User: The target is an IclR family transcriptional regulator from Burkholderiales, possibly just one domain: MSASLARSFQILEYLAAHPEGMPLAAIADDHGIPRSACHRLLGELAELGYVRQTREHGDYALTTKLAALGLSFLSSSGIVDIAQPLIDRLAAISGELVRLAIVDGERLTFVAKAQGARSGLRYDPDAGTDVRLSCSSAGHAWLSTLPEDQALQIVARQGFGKPEDYGPNAPTTVKALVDILHATRQRGYATINAMFAPGMTAMAAPVQREGEPAIG

The starting minibinder is: MKFENLTKEERRKAIFEALFKNNKAGLEVELEFPEVSDEEEERLRKGLMQIVPEFLQKLEEKGLIKKSN

In silico complex, binder last:
Amino acid sequence: MSASLARSFQILEYLAAHPEGMPLAAIADDHGIPRSACHRLLGELAELGYVRQTREHGDYALTTKLAALGLSFLSSSGIVDIAQPLIDRLAAISGELVRLAIVDGERLTFVAKAQGARSGLRYDPDAGTDVRLSCSSAGHAWLSTLPEDQALQIVARQGFGKPEDYGPNAPTTVKALVDILHATRQRGYATINAMFAPGMTAMAAPVQREGEPAIG
Amino acid sequence: MKFENLTKEERRKAIFEALFKNNKAGLEVELEFPEVSDEEEERLRKGLMQIVPEFLQKLEEKGLIKKSN
């Protein structure tokens, strides 16, 4: 894989986390690249229409082009349109945060959410962020549907992450994860407590018919 | 697949099948909350688990998955 191609996508992902924009120096420093190289990459992304500079500060920010591509892709299937009323109702009844995830290949991505009226935001990661499979209930729900060897290879490729980035109950060993996935399979849904973050509980269930690999 | 000759519904079905049946993508619902009493946690679990058949029923009604039976 080209280092320039990888850097370009890393910069797009970085700017997605900073919608107000970031100065060239910060982008270059945070990616560990020379400012001249960063400037060239940003210029190419701007020529392609993915970024722009603001007039006031010279900061770089995303355009809506990247968002439009993702929305077009998701809306074409109709899945978010169908799901949103259902998760809205669960969020209203529960007073809590509800998310929809798509599992595609080895990646699990949150693509829609509904925030319950009663709870403030506690942990509300932006849609599209990469999910740590070993310590999320959505990850456990998906991995528990797979053969153990496959689930462990997927986690080995993603990694467990740094313990200080997660909650005190986050699994850090293969043995702990295997025990969790076995329990998840037997229970029929995933549940976590203080794994993704301190003080956070979550549950997840796959949308599938019994005995079928996916939705149908 | 010829999108120009399809209705909106037919186009959605074709794209849905490509993603979820042909590529075997999956869907999951997650509910996130603070630690709560056992009684409240059971209420939340029941709500989560009810979404699954309702979601499947909606997909069936829209012709995106086969009807049960």

Where does it sit?

Expert: Binder residues 26 to 33 form a strand that pairs with target strands on both sides, around Leu97 to Val103 and Thr201 to Val207. The binder's two helices cover neighbouring, largely hydrophobic surface. All structures and outcomes here come from computation, not experiment.

User: Does predicted binding survive mutating the binder's glycine 26 to arginine?

Expert: Yes, and it improves. The backbone still pairs with target Val103, while the new side chain packs against Val103 and Thr145 and hydrogen-bonds to Gln208, which probably explains the gain. This candidate becomes the running best.

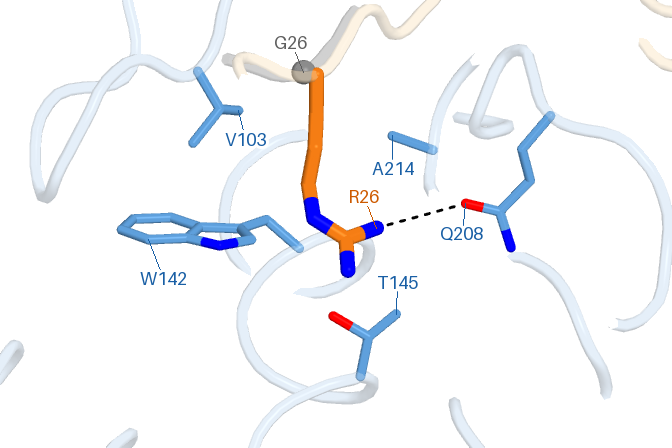
Glycine 26 to arginine near target Val103, Thr145 and Gln208, with the old residue gray, the new orange and the target blue. Each close-up shows one of several predicted models, with close polar atoms joined by dashes; only those that persist from model to model count as bonds in the text.

User: Should phenylalanine 55 to tyrosine count as a predicted gain?

Expert: No, it loses binding in the model and is dropped. This second-helix ring occupies a hydrophobic target patch including Ile79, Leu86, Leu100 and Val207. Tyrosine hydrogen-bonds to the Ile79 backbone but stops packing against Ile79 and Leu100, suggesting that a hydroxyl fits poorly here.

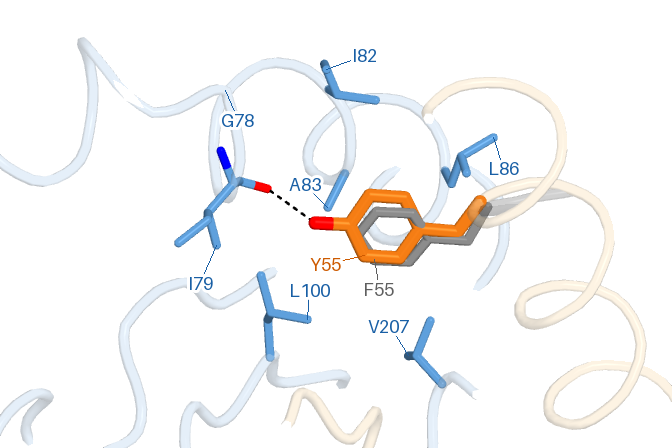
Phenylalanine 55 to tyrosine among target Ile79, Leu86, Leu100 and Val207.

User: Any predicted penalty from serine 68 to alanine?

Expert: None, and no bonus either. Both residues only graze target Arg209 from the binder's tail, so serine stays.

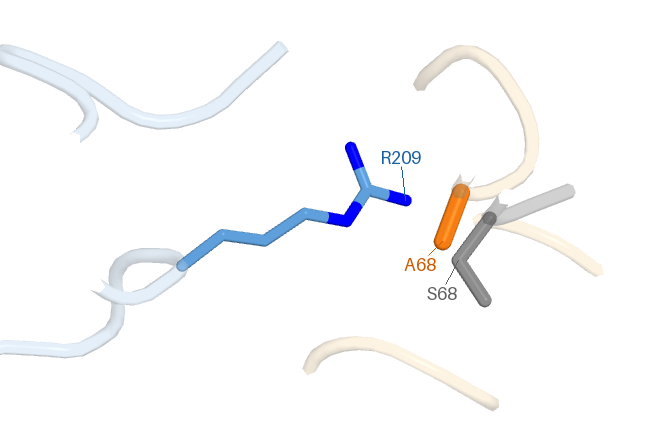
Serine 68 to alanine beside target Arg209.

User: What do proline 34 to phenylalanine, methionine 49 to phenylalanine and lysine 62 to valine together do to predicted affinity?

Expert: They reduce it, so none is kept. At the strand's end, Phe34 gains packing against target Gly199 and Met200. In the second helix, however, Phe49 loses target Ala205 and Val62 scarcely reaches target Ile82. Binder Arg12 also loses its salt bridge to target Asp81. No single mutation can be blamed.

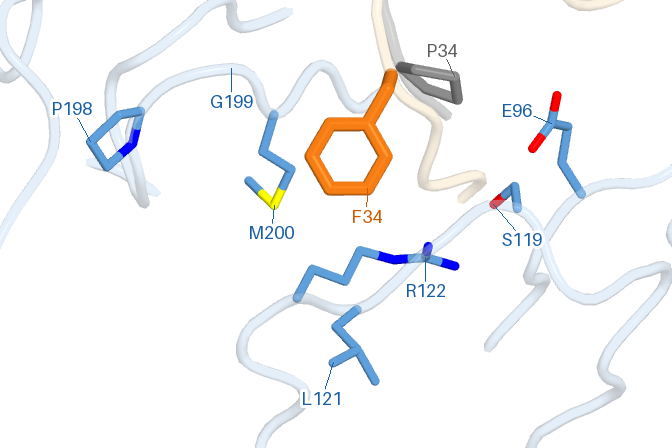
Proline 34 to phenylalanine near target Glu96, Gly199 and Met200.

User: Which way do arginine 11 to tyrosine, leucine 19 to phenylalanine and glutamate 30 to arginine move predicted binding?

Expert: Sharply downward, and the candidate is discarded. The first-helix aromatics add contacts with target Ser76 and Ile102. But binder Glu30, in mid-strand, forms a salt bridge with target Arg99 and a hydrogen bond with Ser137. Arginine loses both and puts like charges together, while binder Glu32 also loses its bridge to Arg99. Repulsion is a plausible cause, though not isolated.

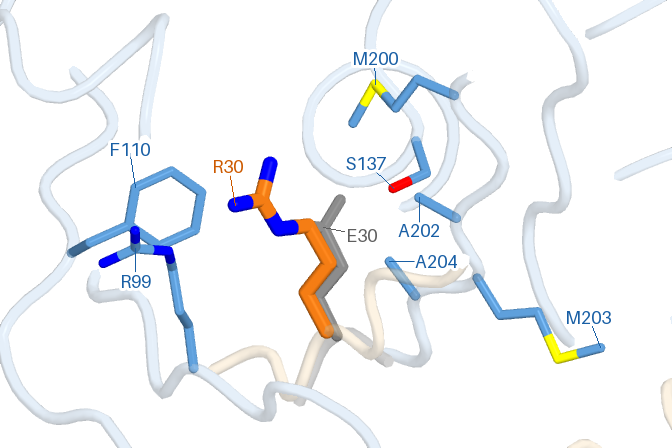
Glutamate 30 to arginine near target Arg99, Phe110 and Ser137.

User: Does predicted binding survive glutamate 30 to aspartate, valine 52 to leucine and serine 68 to glutamine intact?

Expert: No, it weakens, and the running best stands. Asp30 keeps the charge and the bond to target Ser137 but loses the Arg99 salt bridge, perhaps because it is shorter. Leu52, like valine, only brushes the target, and Gln68 gains packing against target Arg209. The lost bridge is suspect, but the mutations come together.

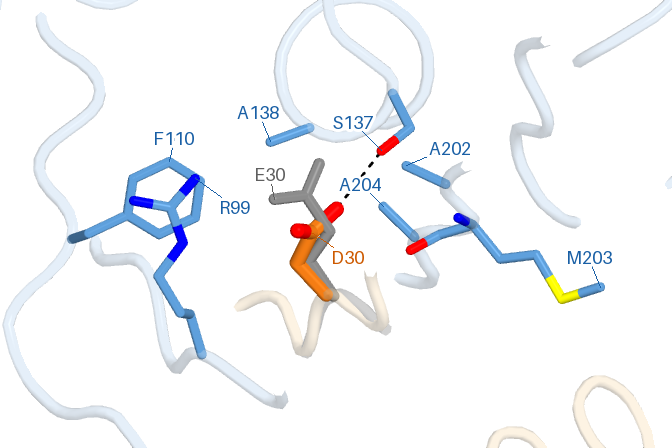
Glutamate 30 to aspartate near target Arg99, Ser137 and Ala138.

User: Do isoleucine 15 to serine, glutamate 32 to valine and lysine 58 to alanine make a predicted gain-of-binding variant?

Expert: Yes, it gains binding in the model, and all three enter the running best. Val32 gives up the salt bridge to target Arg99, keeps Leu97 and Tyr123, and trades Ala202 for Phe196. Valine suits strands and such hydrophobic neighbours, which may help, though credit cannot be divided. Ser15 keeps target Ser76 but loses Ser77, and position 58 makes little contact either way.

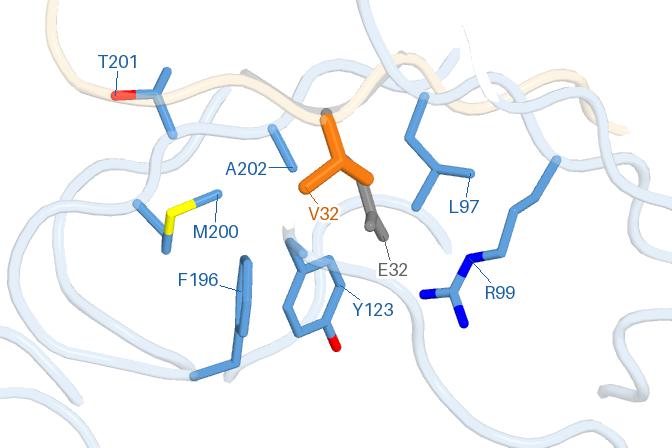
Glutamate 32 to valine near target Leu97, Arg99, Tyr123 and Phe196.

User: Is a penalty expected from leucine 56 to isoleucine?

Expert: Neither penalty nor bonus is expected. Both isomers lie against target Val207, Gln208 and Arg209 from the second helix. Leucine stays.

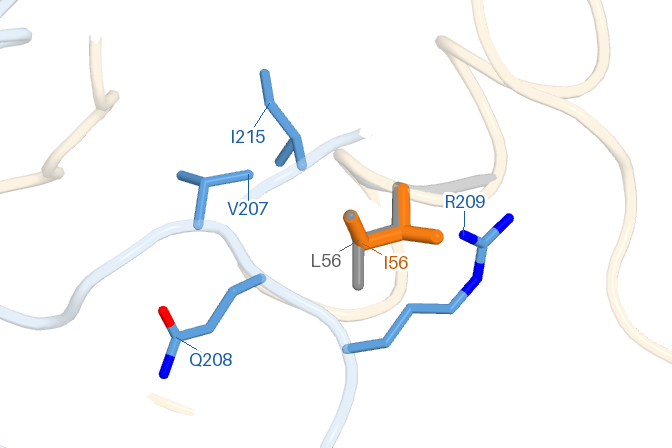
Leucine 56 to isoleucine beside target Val207, Gln208 and Arg209.

User: What happens to computed affinity with phenylalanine 20 to threonine, arginine 26 to glutamine and isoleucine 65 to tryptophan?

Expert: It falls steeply, so all are dropped. In the first helix, the small Thr20 loses the ring's contacts with target Ile79, Ile102 and Ile215. Gln26 keeps its backbone pairing but loses target Thr145 and Gln208. In the tail, Trp65 trades target Ile215 and Gly216 for Arg209. Any of these losses could contribute.

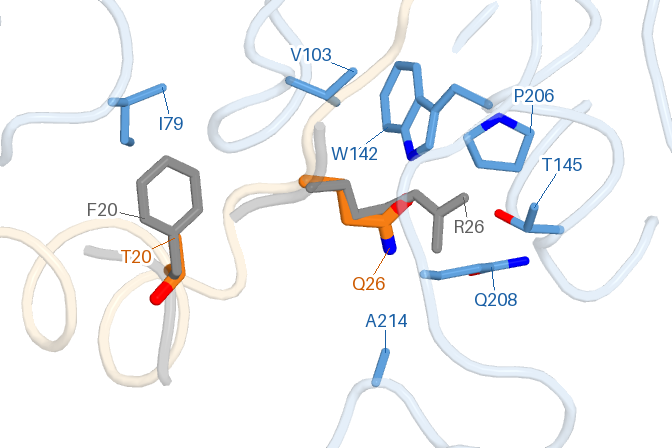
Arginine 26 to glutamine and phenylalanine 20 to threonine near target Ile79, Thr145 and Gln208.

User: In what direction, if any, does glutamate 28 to methionine move predicted binding?

Expert: It stays about level, and glutamate remains. This strand position loses a hydrogen bond to the target's Trp142 backbone and contact with Ala138, but adds packing against Val103 and Pro206, possibly an even trade.

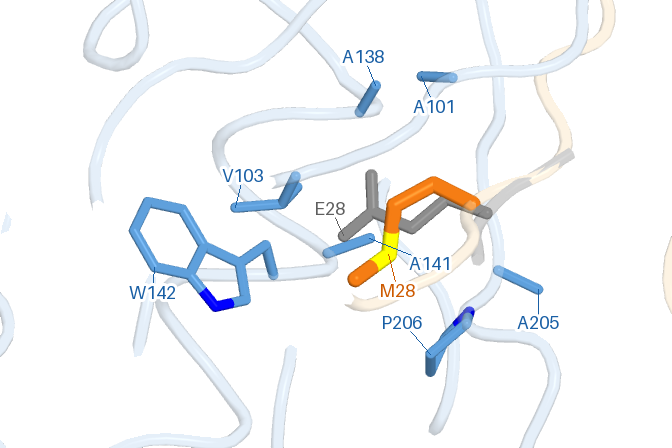
Glutamate 28 to methionine near target Val103, Trp142 and Pro206.

User: Does modelled binding survive glutamate 28 to isoleucine?

Expert: Yes, intact but no better, so it is not adopted. Isoleucine loses the same hydrogen bond, keeps packing against target Ala138, Ala141 and Trp142, and adds Pro206. Charge seems dispensable here.

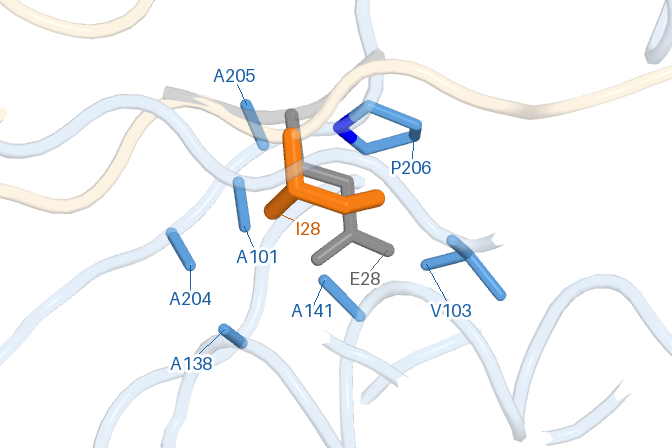
Glutamate 28 to isoleucine near target Ala138, Ala141 and Pro206.

User: Should valine 29 to isoleucine be considered a predicted gain?

Expert: No, the prediction is neutral, and valine stays. The strand still pairs with target Ala205. Isoleucine reaches target Leu100 and Val207, but binder Leu27 loses Leu100, so packing may simply be redistributed.

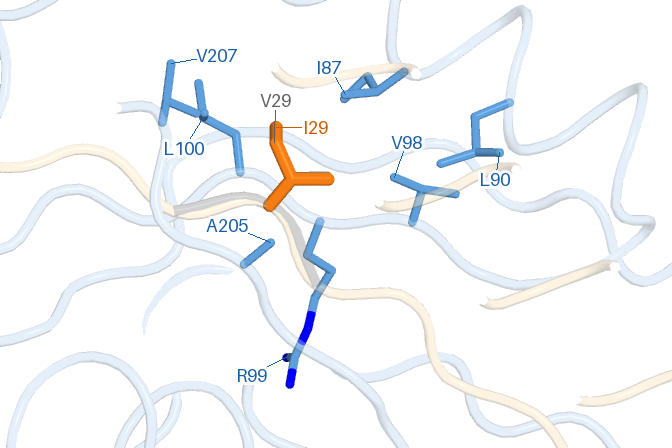
Valine 29 to isoleucine near target Leu100, Ala205 and Val207.

User: Any computed penalty from leucine 48 to phenylalanine, phenylalanine 55 to proline and leucine 59 to alanine?

Expert: Yes, a penalty, and none is carried forward. Phe48 keeps leucine's contacts with target Met203 to Ala205. Pro55 loses target Ile79, Ala83 and Leu100, and Ala59 largely withdraws from target Ile82. Thinner packing and proline's tendency to disrupt helices could both matter.

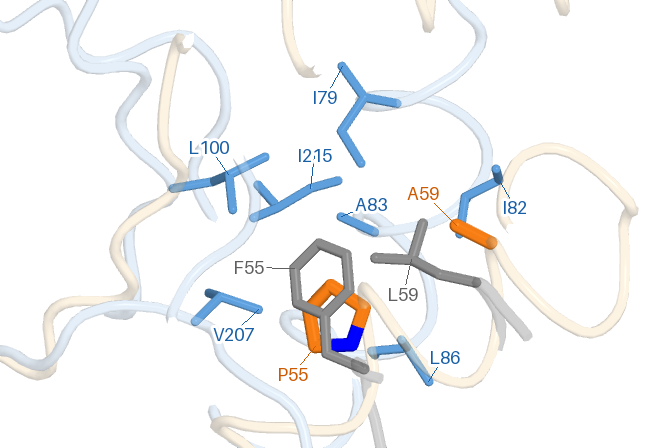
Phenylalanine 55 to proline and leucine 59 to alanine near target Ile79, Ile82 and Leu100.

User: What does leucine 27 to methionine do to predicted affinity?

Expert: It leaves it essentially alone, and leucine stays. This strand residue keeps target Ile79 and Val207 but loses Leu100 and Ile215. The contacts don't explain why that costs so little.

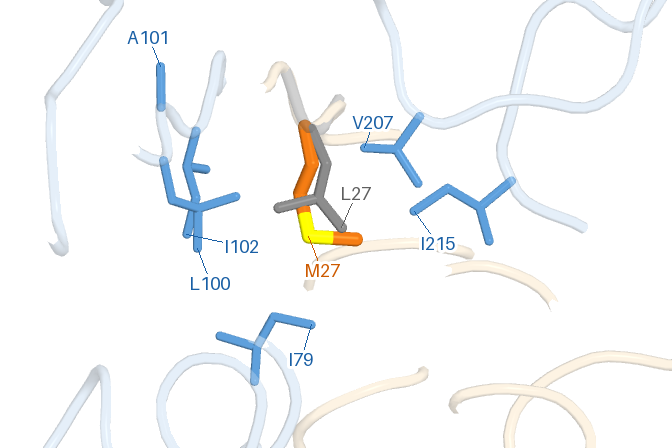
Leucine 27 to methionine among target Ile79, Leu100, Val207 and Ile215.

User: Where do glutamate 28 to tryptophan, leucine 56 to tyrosine and alanine 58 to tryptophan send predicted binding?

Expert: Far downward, so the running best is unchanged. Trp28 loses the hydrogen bond to target Trp142 but touches more of the target, including Thr145 and Pro206. Tyr56 and Trp58 add hydrogen bonds to the target backbone, including at Arg209 and Ile82 respectively. A few contacts vanish elsewhere, such as binder Lys66's bond to Arg209. Crowding is possible, but the contacts don't explain so large a drop.

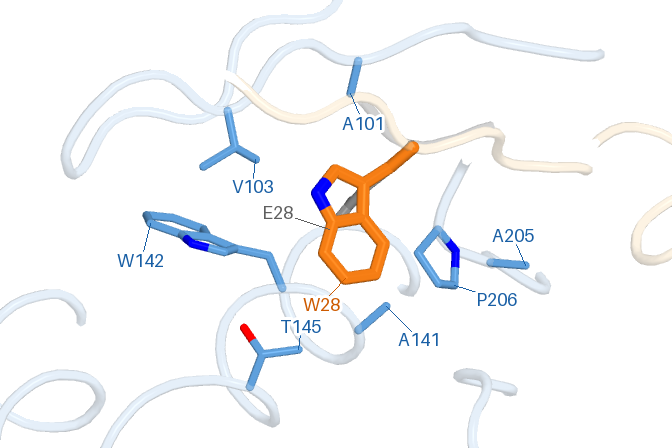
Glutamate 28 to tryptophan near target Trp142, Thr145 and Pro206.

User: Does predicted binding survive lysine 67 to glutamine?

Expert: Yes, about unchanged. Either tail residue makes only glancing contact with target Arg209, and lysine stays.

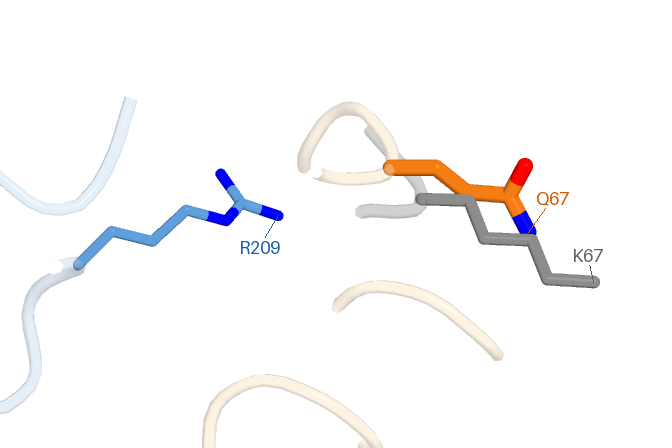
Lysine 67 to glutamine beside target Arg209.

User: Which candidate is best overall?

Expert: The one combining Ser15, Arg26, Val32 and Ala58. It is predicted to bind far better than the start, with a confidently modelled interface: MKFENLTKEERRKASFEALFKNNKARLEVELVFPEVSDEEEERLRKGLMQIVPEFLQALEEKGLIKKSN

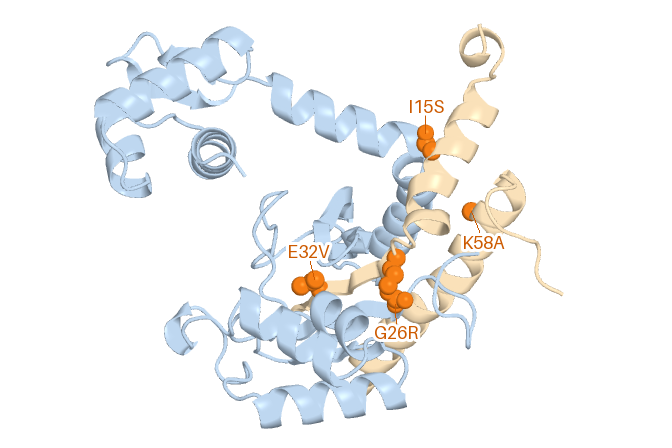
The final complex, with the target pale blue, the binder pale orange and side chains that differ from the start as orange spheres.

User: What does this target want from a binder?

Expert: The predictions favor a strand paired along both edges, with arginine at 26 reaching target Thr145 and Gln208. They also favor phenylalanine over tyrosine at 55, in the hydrophobic patch by target Ile79 and Leu100. On weaker evidence, from grouped mutations, they favor glutamate at 30 facing target Arg99, valine at 32, and hydrophobic packing from binder Phe20, Leu59 and Ile65.

Binder positions 27, 29 and 56 tolerate similar hydrophobic residues, 28 accepts methionine or isoleucine, and the tail substitutions tried alone at 67 and 68 matter little. The predictions discourage a positive or shortened side chain at 30, proline at 55, and adding several bulky aromatics at once, even when they make more contacts.